User: The target is an aromatic ring-opening dioxygenase from the Terrabacteria group.

Target sequence: MTISFNHTIVAAKNKQESASFFTTLFGLPDAVPAGHFLAVALENGVSLDFAEPPIEFQPQHYAFLVGEDDFDRIYGLIVEWGLDHWADPRQTLPGTINTNDGGRGVYFLDPSGHYLEIITRPYGSGR

Starting nanobody sequence: EVQLVESGGGLVQPGGSLRLSCAASGFFFSVNLMSWVRQAPGKGLEWVADISGDERYTYYVDSVKGRFTISRDNAKKSLYLQMNSLRAEDTAVYYCARAMRLGGNRRKFLHRGQGTLVTVSS

Here is the predicted structure of the unmutated complex.
């Protein structure tokens, strides 16, 4: 028996805007309506279910492991769109990426204020 | 297509107030740093204020601190500058700008509108 992460709710101020941001930036299929959610499928079968909760929510952190070519494409869009981005989670190193674990990483925000991150190597995988 | 359209400029006496507005379209407004920049007659472009996409951080040039307030309404894709206690030196064309923060606390201005004129004169 295997335990696998299957889905999570992503709180959104505007779920159409948030889901569209994700799918456009990551190059994913359009979100699919599922009741009150907009569902965005990742390639590994995990679903991000965007919802508009009726109350204020705290920013969450979502990190995505991407291939090197995907990093180039996504970071190219981050720069082209002029998104604020940082090499570090405390936002002290603006406008740059990191090379942690022998790969590349960068932090940025989604439309709802969640901290997003893309990395090319898992944490702790470097020598 | 990115569009930024400023409004609310005009003639005002020293000590007066104005509120500038900027309507934005054609990009994910809520994820961009937005700025007001200005150009006084015969001078270069001067950065005035920033507000982060999530509204958590605001920054001002020293000459306007305590007098100007930058704000935004992400649902309406609008940027604002409330200008109080206006002085003759605030006379300029004011531009709404889509911006990106660079390392070393520098900024790159990706897009700006055509501007709105603010004249502070007796």
């Amino acid at each position: 028996m295997t335990i696998s992460f299957n889905h999570t709710i992503v709180a959104a101020k505007n779920k159409q805007e948030s889901a569209s941001f994700f799918t456009t930036l990551f190059g994913l299929p359009d979100a699919v309506p599922a009741g009150h959610f907009l569902a965005v499928a990742l390639e590994n079968g995990v679903s991000l279910d965007f919802a508009e909760p009726p109350i204020e929510f705290q920013p969450q952190h979502y990190a995505f492991l991407v291939g090197e070519d995907d990093f180039d494409r996504i970071y190219g869009l981050i720069v082209e769109w002029g998104l604020d981005h940082w090499a570090d989670p405390r936002q002290t190193l603006p406008g740059t990426i990191n090379t942690n674990d022998g790969g590349r990483g960068v932090y940025f925000l989604d439309p709802s204020g969640h901290y997003l991150e893309i990395i090319t190597r898992p944490y702790g995988s470097g020598r | 297509e990115v569009q930024l359209v400023e409004s609310g400029g005009g003639l005002v006496q020293p000590g007066g107030s104005l509120r500038l507005s900027c309507a934005a379209s054609g990009f994910f407004f809520s994820v961009n740093l937005m700025s007001w920049v200005r150009q006084a007659p015969g001078k270069g472009l001067e950065w005035v204020a920033d507000i982060s996409g999530d509204e958590r951080y605001t920054y001002y040039v020293d000459s306007v601190k305590g007098r100007f307030t930058i704000s935004r309404d992400n649902a309406k894709k609008s940027l604002y500058l409330q200008m109080n206690s206006l002085r003759a030196e605030d006379t300029a064309v004011y531009y709404c700008a889509r911006a990106m923060r660079l390392g070393g606390n520098r900024r790159k201005f990706l897009h700006r509108g055509q501007g709105t004129l603010v004249t502070v004169s007796s």

Advisor: Every structure and effect described here rests on a computed prediction of the interface, not on a measurement.

User: With the starting nanobody as the reference, what does N32D do?

Advisor: N32, in CDR1, hydrogen-bonds to the backbone of target W81 and G82. The substitution is expected to hurt, and the design has no reliable bound pose. Asparagine can donate hydrogen bonds to backbone carbonyls and aspartate cannot, which probably explains the loss.

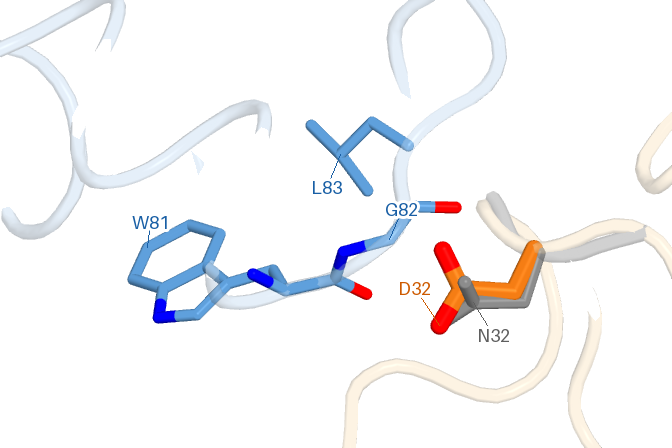
N32D overlaid on the reference pose, with the old side chain gray, the new one orange, and target W81, G82 and L83 blue. Here and below, any dashes link polar atoms that lie close in one sampled model; some don't hold up in repeat predictions, and the text doesn't count them.

User: What about M100V in CDR3?

Advisor: M100 lies against target G82. With valine the design ranks worse, and its placement on the target is uncertain. A short, branched side chain may be unable to follow the surface as methionine does.

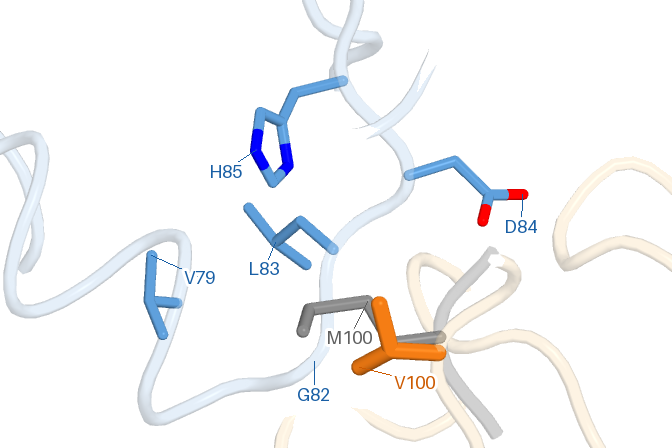
M100V beside target V79, G82, L83, D84 and H85.

User: And E55G in CDR2?

Advisor: E55 has no consistent contact with the target. Predicted binding is essentially unchanged, so the reference keeps E55. Glycine finds no steady partner either, suggesting that this side chain contributes little.

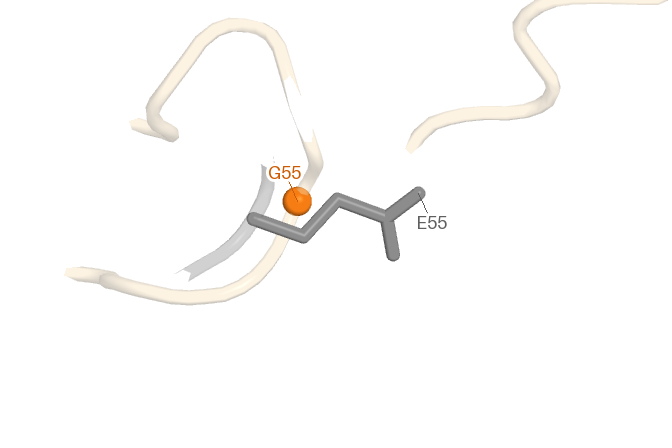
E55G, with no target residue near enough to show.

User: How does F28M fare?

Advisor: F28, in CDR1, rests against target S20, F21 and W81. Methionine is predicted to be harmful, leaving no trustworthy pose. A flexible chain is likely a poor replacement for a broad ring beside two aromatic target residues.

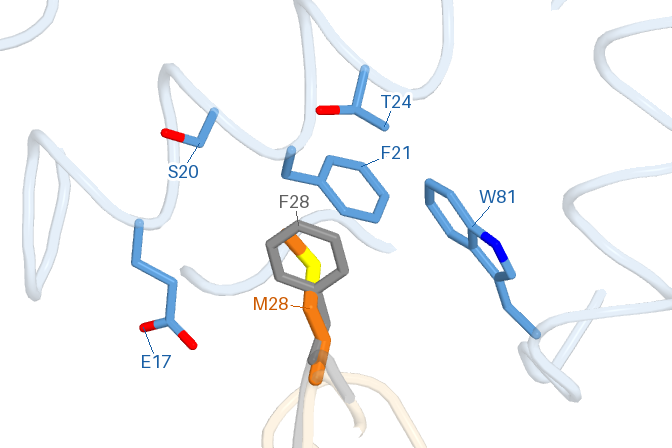
F28M among target E17, S20, F21, T24 and W81.

User: Does K108R change anything?

Advisor: K108, in CDR3, makes no lasting target contact. Arginine is predicted to be harmless but brings no gain, and is not kept. It also lacks a steady partner, and a new contact between binder F28 and target T24 makes no evident difference.

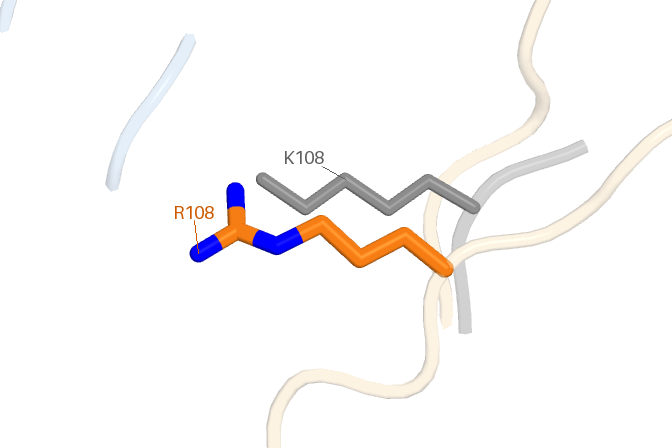
K108R, with no target residue within drawing range.

User: What happens with S30N?

Advisor: S30, in CDR1, hydrogen-bonds to target E17. The design ranks about the same, so serine stays. Asparagine touches target P111 and hydrogen-bonds to its backbone, while binder framework residue K77 gains a salt bridge to target E17. The old and new interactions may roughly balance.

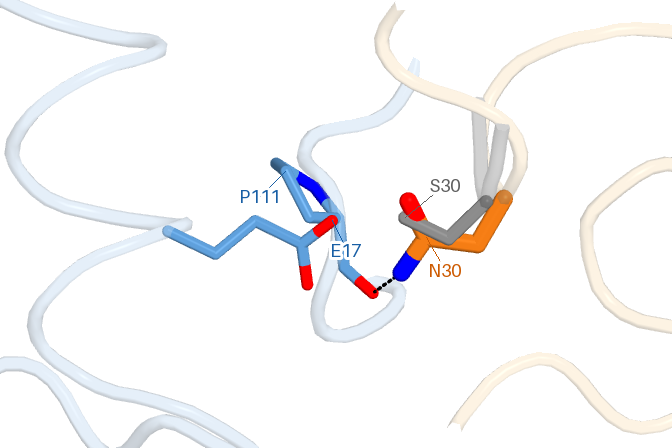
S30N next to target E17 and P111.

User: What does L33A do?

Advisor: L33, in CDR1, only grazes target D84. Predicted binding is improved, and the L33A design becomes the reference. Alanine also just grazes D84, so the contacts do not explain the gain. Possibly a smaller side chain lets the loop settle more easily.

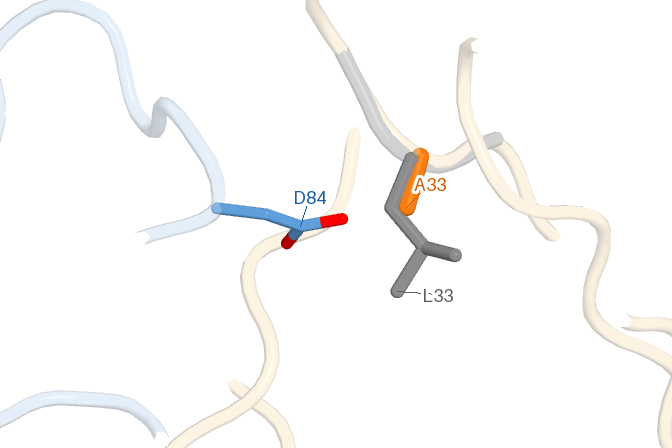
L33A beside target D84.

User: With A33 in place, what is the effect of N32D?

Advisor: Binder N32 still hydrogen-bonds to the backbone of target W81 and G82. The design ranks far worse than the new reference and has no dependable pose. A loss in both backgrounds supports the idea that this site needs a hydrogen-bond donor.

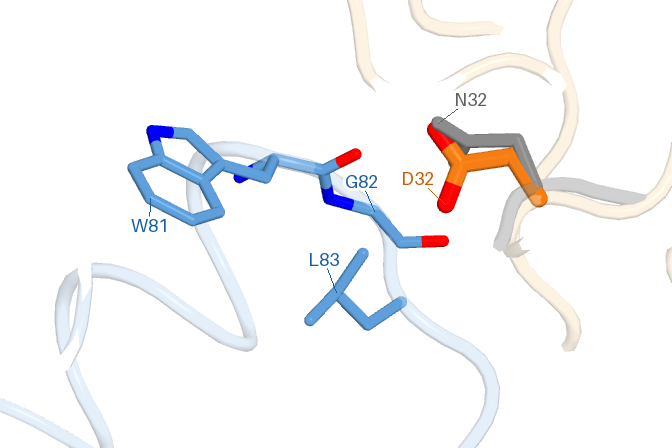
N32D superimposed on the reference pose, near target W81, G82 and L83.

User: How about Y57S in CDR2?

Advisor: Y57 lightly brushes target Q91. Serine is predicted to be tolerated, with no real change, and the reference keeps tyrosine. S57 has no stable target contact, so that light touch seems to matter little in this background.

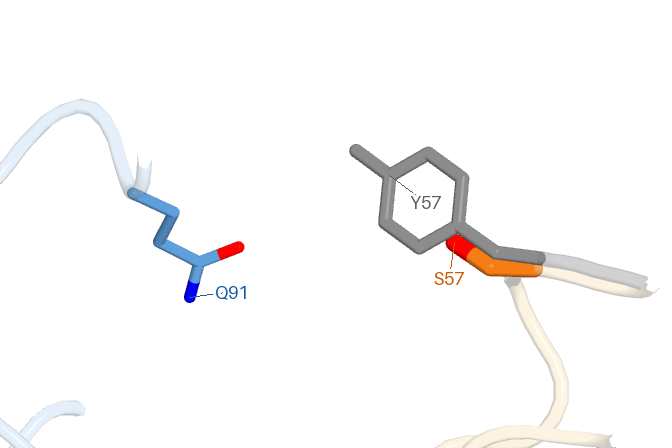
Y57S near target Q91.

User: What does M100L do?

Advisor: Binder M100 sits against target G82. Leucine reduces predicted binding, and no clear pose emerges. Since valine also ranks worse, hydrophobicity alone seems insufficient, and methionine's slender, unbranched shape may be what fits.

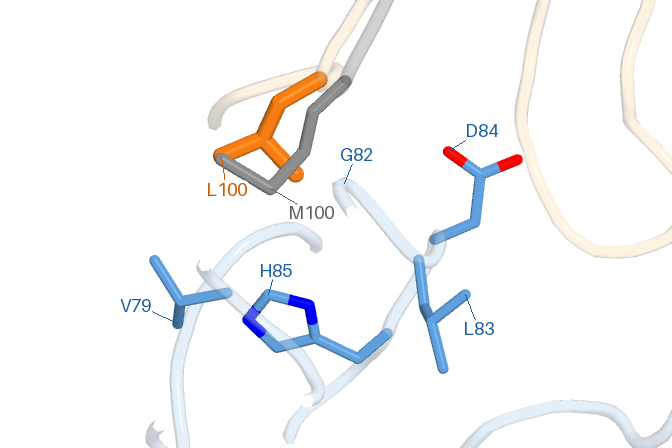
M100L with target V79 and G82 through H85.

User: And R98A in CDR3?

Advisor: R98 leans on target W81 and hydrogen-bonds to its backbone. The substitution is predicted to be damaging. Alanine makes no steady target contact, presumably because it has neither the reach nor the donor groups of arginine.

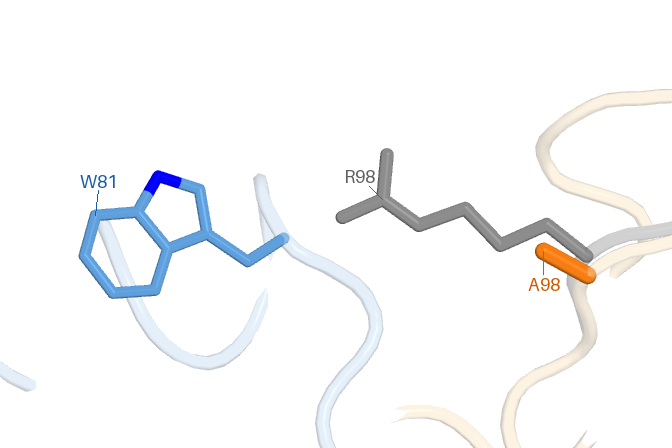
R98A beside target W81.

User: How does S30H compare with the reference?

Advisor: In this reference, binder S30 only skims target E17 and P111. Histidine is expected to hurt badly, and the nanobody cannot be placed with confidence. Given that asparagine is tolerated in the starting design, the ring may be too bulky for this spot.

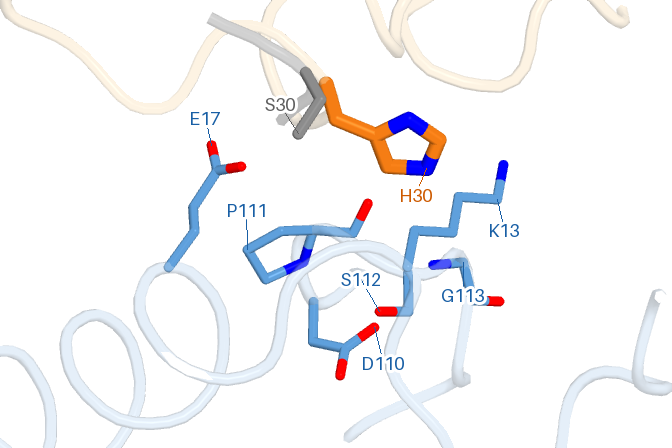
S30H amid target K13, E17 and D110 through G113.

User: What about R98W?

Advisor: Binder R98 contacts target W81 and bonds to its backbone. Predicted binding is greatly reduced, with no credible pose. Tryptophan probably cannot reproduce arginine's hydrogen bond, and its rigid bulk may add crowding that alanine avoids.

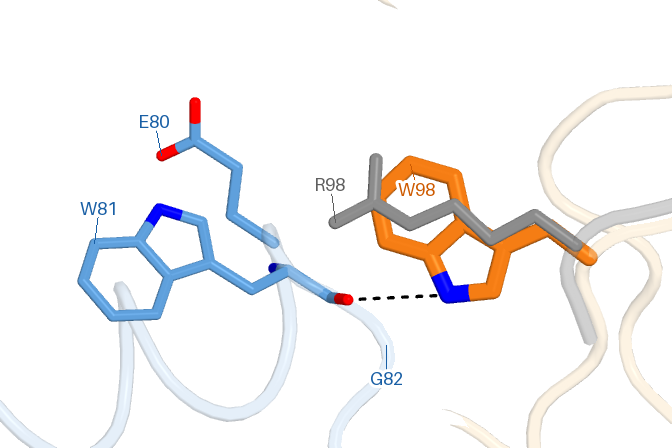
R98W near target E80, W81 and G82.

User: What happens with M100N?

Advisor: Binder M100 rests on target G82. This design ranks far worse, and its bound arrangement is unresolved. Asparagine is shorter, branched and polar, so it likely gives up both methionine's shape and the nonpolar character that valine and leucine retain.

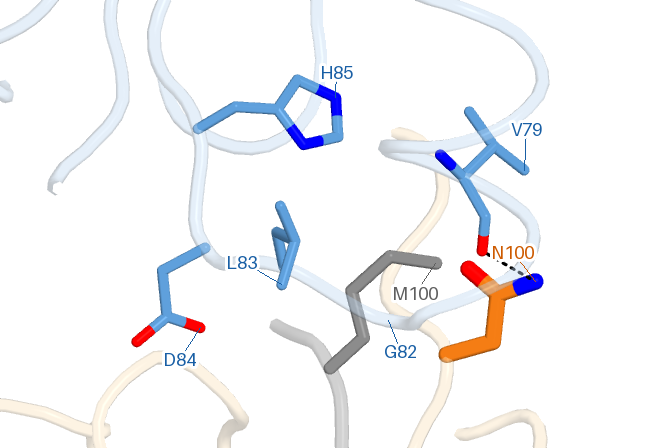
M100N alongside target V79, G82, L83, D84 and H85.

User: What is the effect of A99T?

Advisor: A99, in CDR3, has only marginal contact with target G82. Threonine is predicted to be helpful and joins L33A in the reference. Its contact with G82 is still marginal, and the backbone of binder R101 loses a hydrogen bond to target D84. These contacts leave the improvement unexplained.

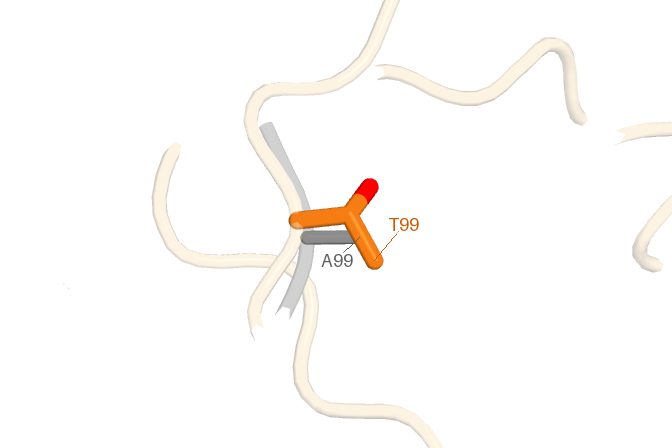
A99T, with no target residue close enough to appear.

User: How does F28W fare?

Advisor: Binder F28 lies against target S20, F21 and W81. The design ranks far better and becomes the reference. W28 keeps the contacts with F21 and W81, and reaches target E17 and P111 in place of S20. Hydrogen bonds also appear elsewhere: from binder V31 to target D84, backbone to backbone; from the binder G53 backbone to D84; and from binder D54 to target Q91. The larger ring plausibly fills the patch more completely and seats CDR1 and CDR2 better. Together with the loss for methionine, this suggests a preference for broad aromatic surface.

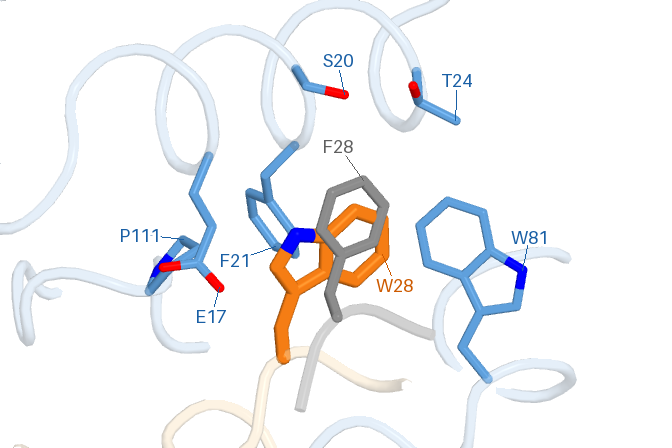
F28W among target E17, S20, F21, T24, W81 and P111.

User: What does A33N do?

Advisor: Binder A33 now sits against target D84. Asparagine is predicted to be very damaging. It hardly touches D84, binder V31 loses its backbone bond to that residue, and binder W28 loses contact with target P111. Binder S30 trades its hydrogen bond to P111 for one to target E17, while resting against P111, and binder R56 gains a bond to target Y115. As leucine also ranks below alanine, a larger side chain here may push CDR1 out of position.

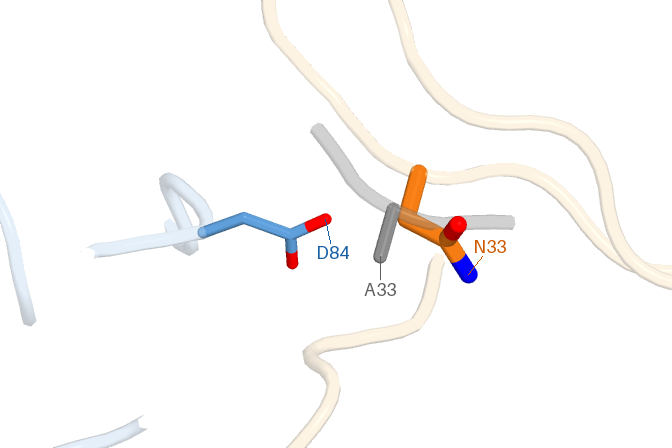
A33N next to target D84.

User: And S30D?

Advisor: In the current reference, binder S30 hydrogen-bonds to the backbone of target P111. Aspartate sharply reduces predicted binding and yields no reliable pose. It cannot donate that bond, and its charge may be repelled by target E17 and D110. The earlier tolerance of similarly sized asparagine points to chemistry more than bulk.

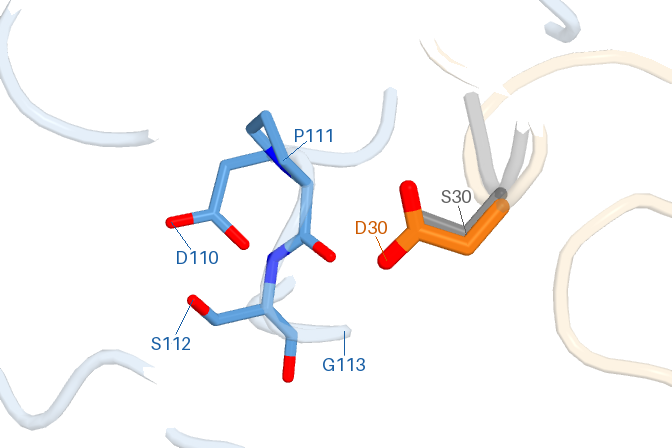
S30D overlaid on the reference pose, by target D110, P111, S112 and G113.

User: Which design ranks best overall?

Advisor: F28W/L33A/A99T, which ranks far better than the start and has a confidently predicted interface.

Its sequence: EVQLVESGGGLVQPGGSLRLSCAASGFWFSVNAMSWVRQAPGKGLEWVADISGDERYTYYVDSVKGRFTISRDNAKKSLYLQMNSLRAEDTAVYYCARTMRLGGNRRKFLHRGQGTLVTVSS

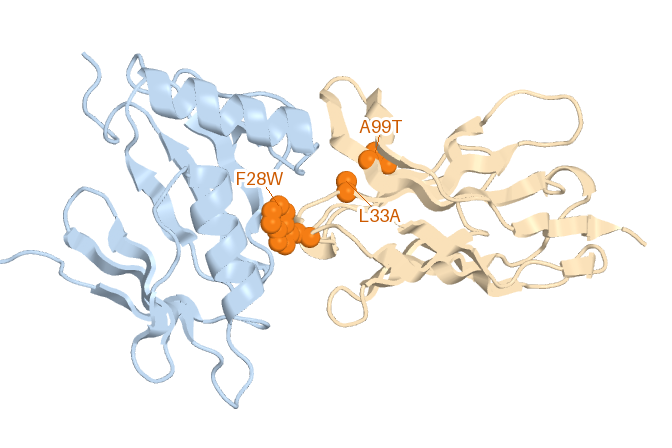
The whole complex, with the target pale blue, the binder pale orange and the F28W/L33A/A99T side chains as orange spheres.

User: What does this target want from a binder?

Advisor: The predictions favor a CDR1 that fits closely against target W81 through D84 and the neighboring F21 and P111. That means a large aromatic at binder position 28, with tryptophan the best tried, a small neutral polar residue at 30, a hydrogen-bond donor such as asparagine at 32, and a very small residue such as alanine at 33. Binder V31 nestles against target F21, L83, D110 and P111, though no substitution tests it.

In CDR3, they favor arginine at 98 to reach the target W81 backbone, and flexible methionine at 100 against target V79, G82 and H85. Threonine is preferred to alanine at 99, for unclear reasons. Further modelled contacts, also untested, include binder D54 with target Q91, L109 and Y115, and salt bridges from binder R101 to target D84 and from binder K77 to target E17.

Binder positions 55, 57 and 108 tolerate the substitutions tried, although Y57 engages target R90 and Q91 in the best design and may be less free there. The predictions argue against aspartate at 30 or 32, histidine at 30, larger side chains at 33, losing the aromatic ring at 28, and replacing R98 or M100.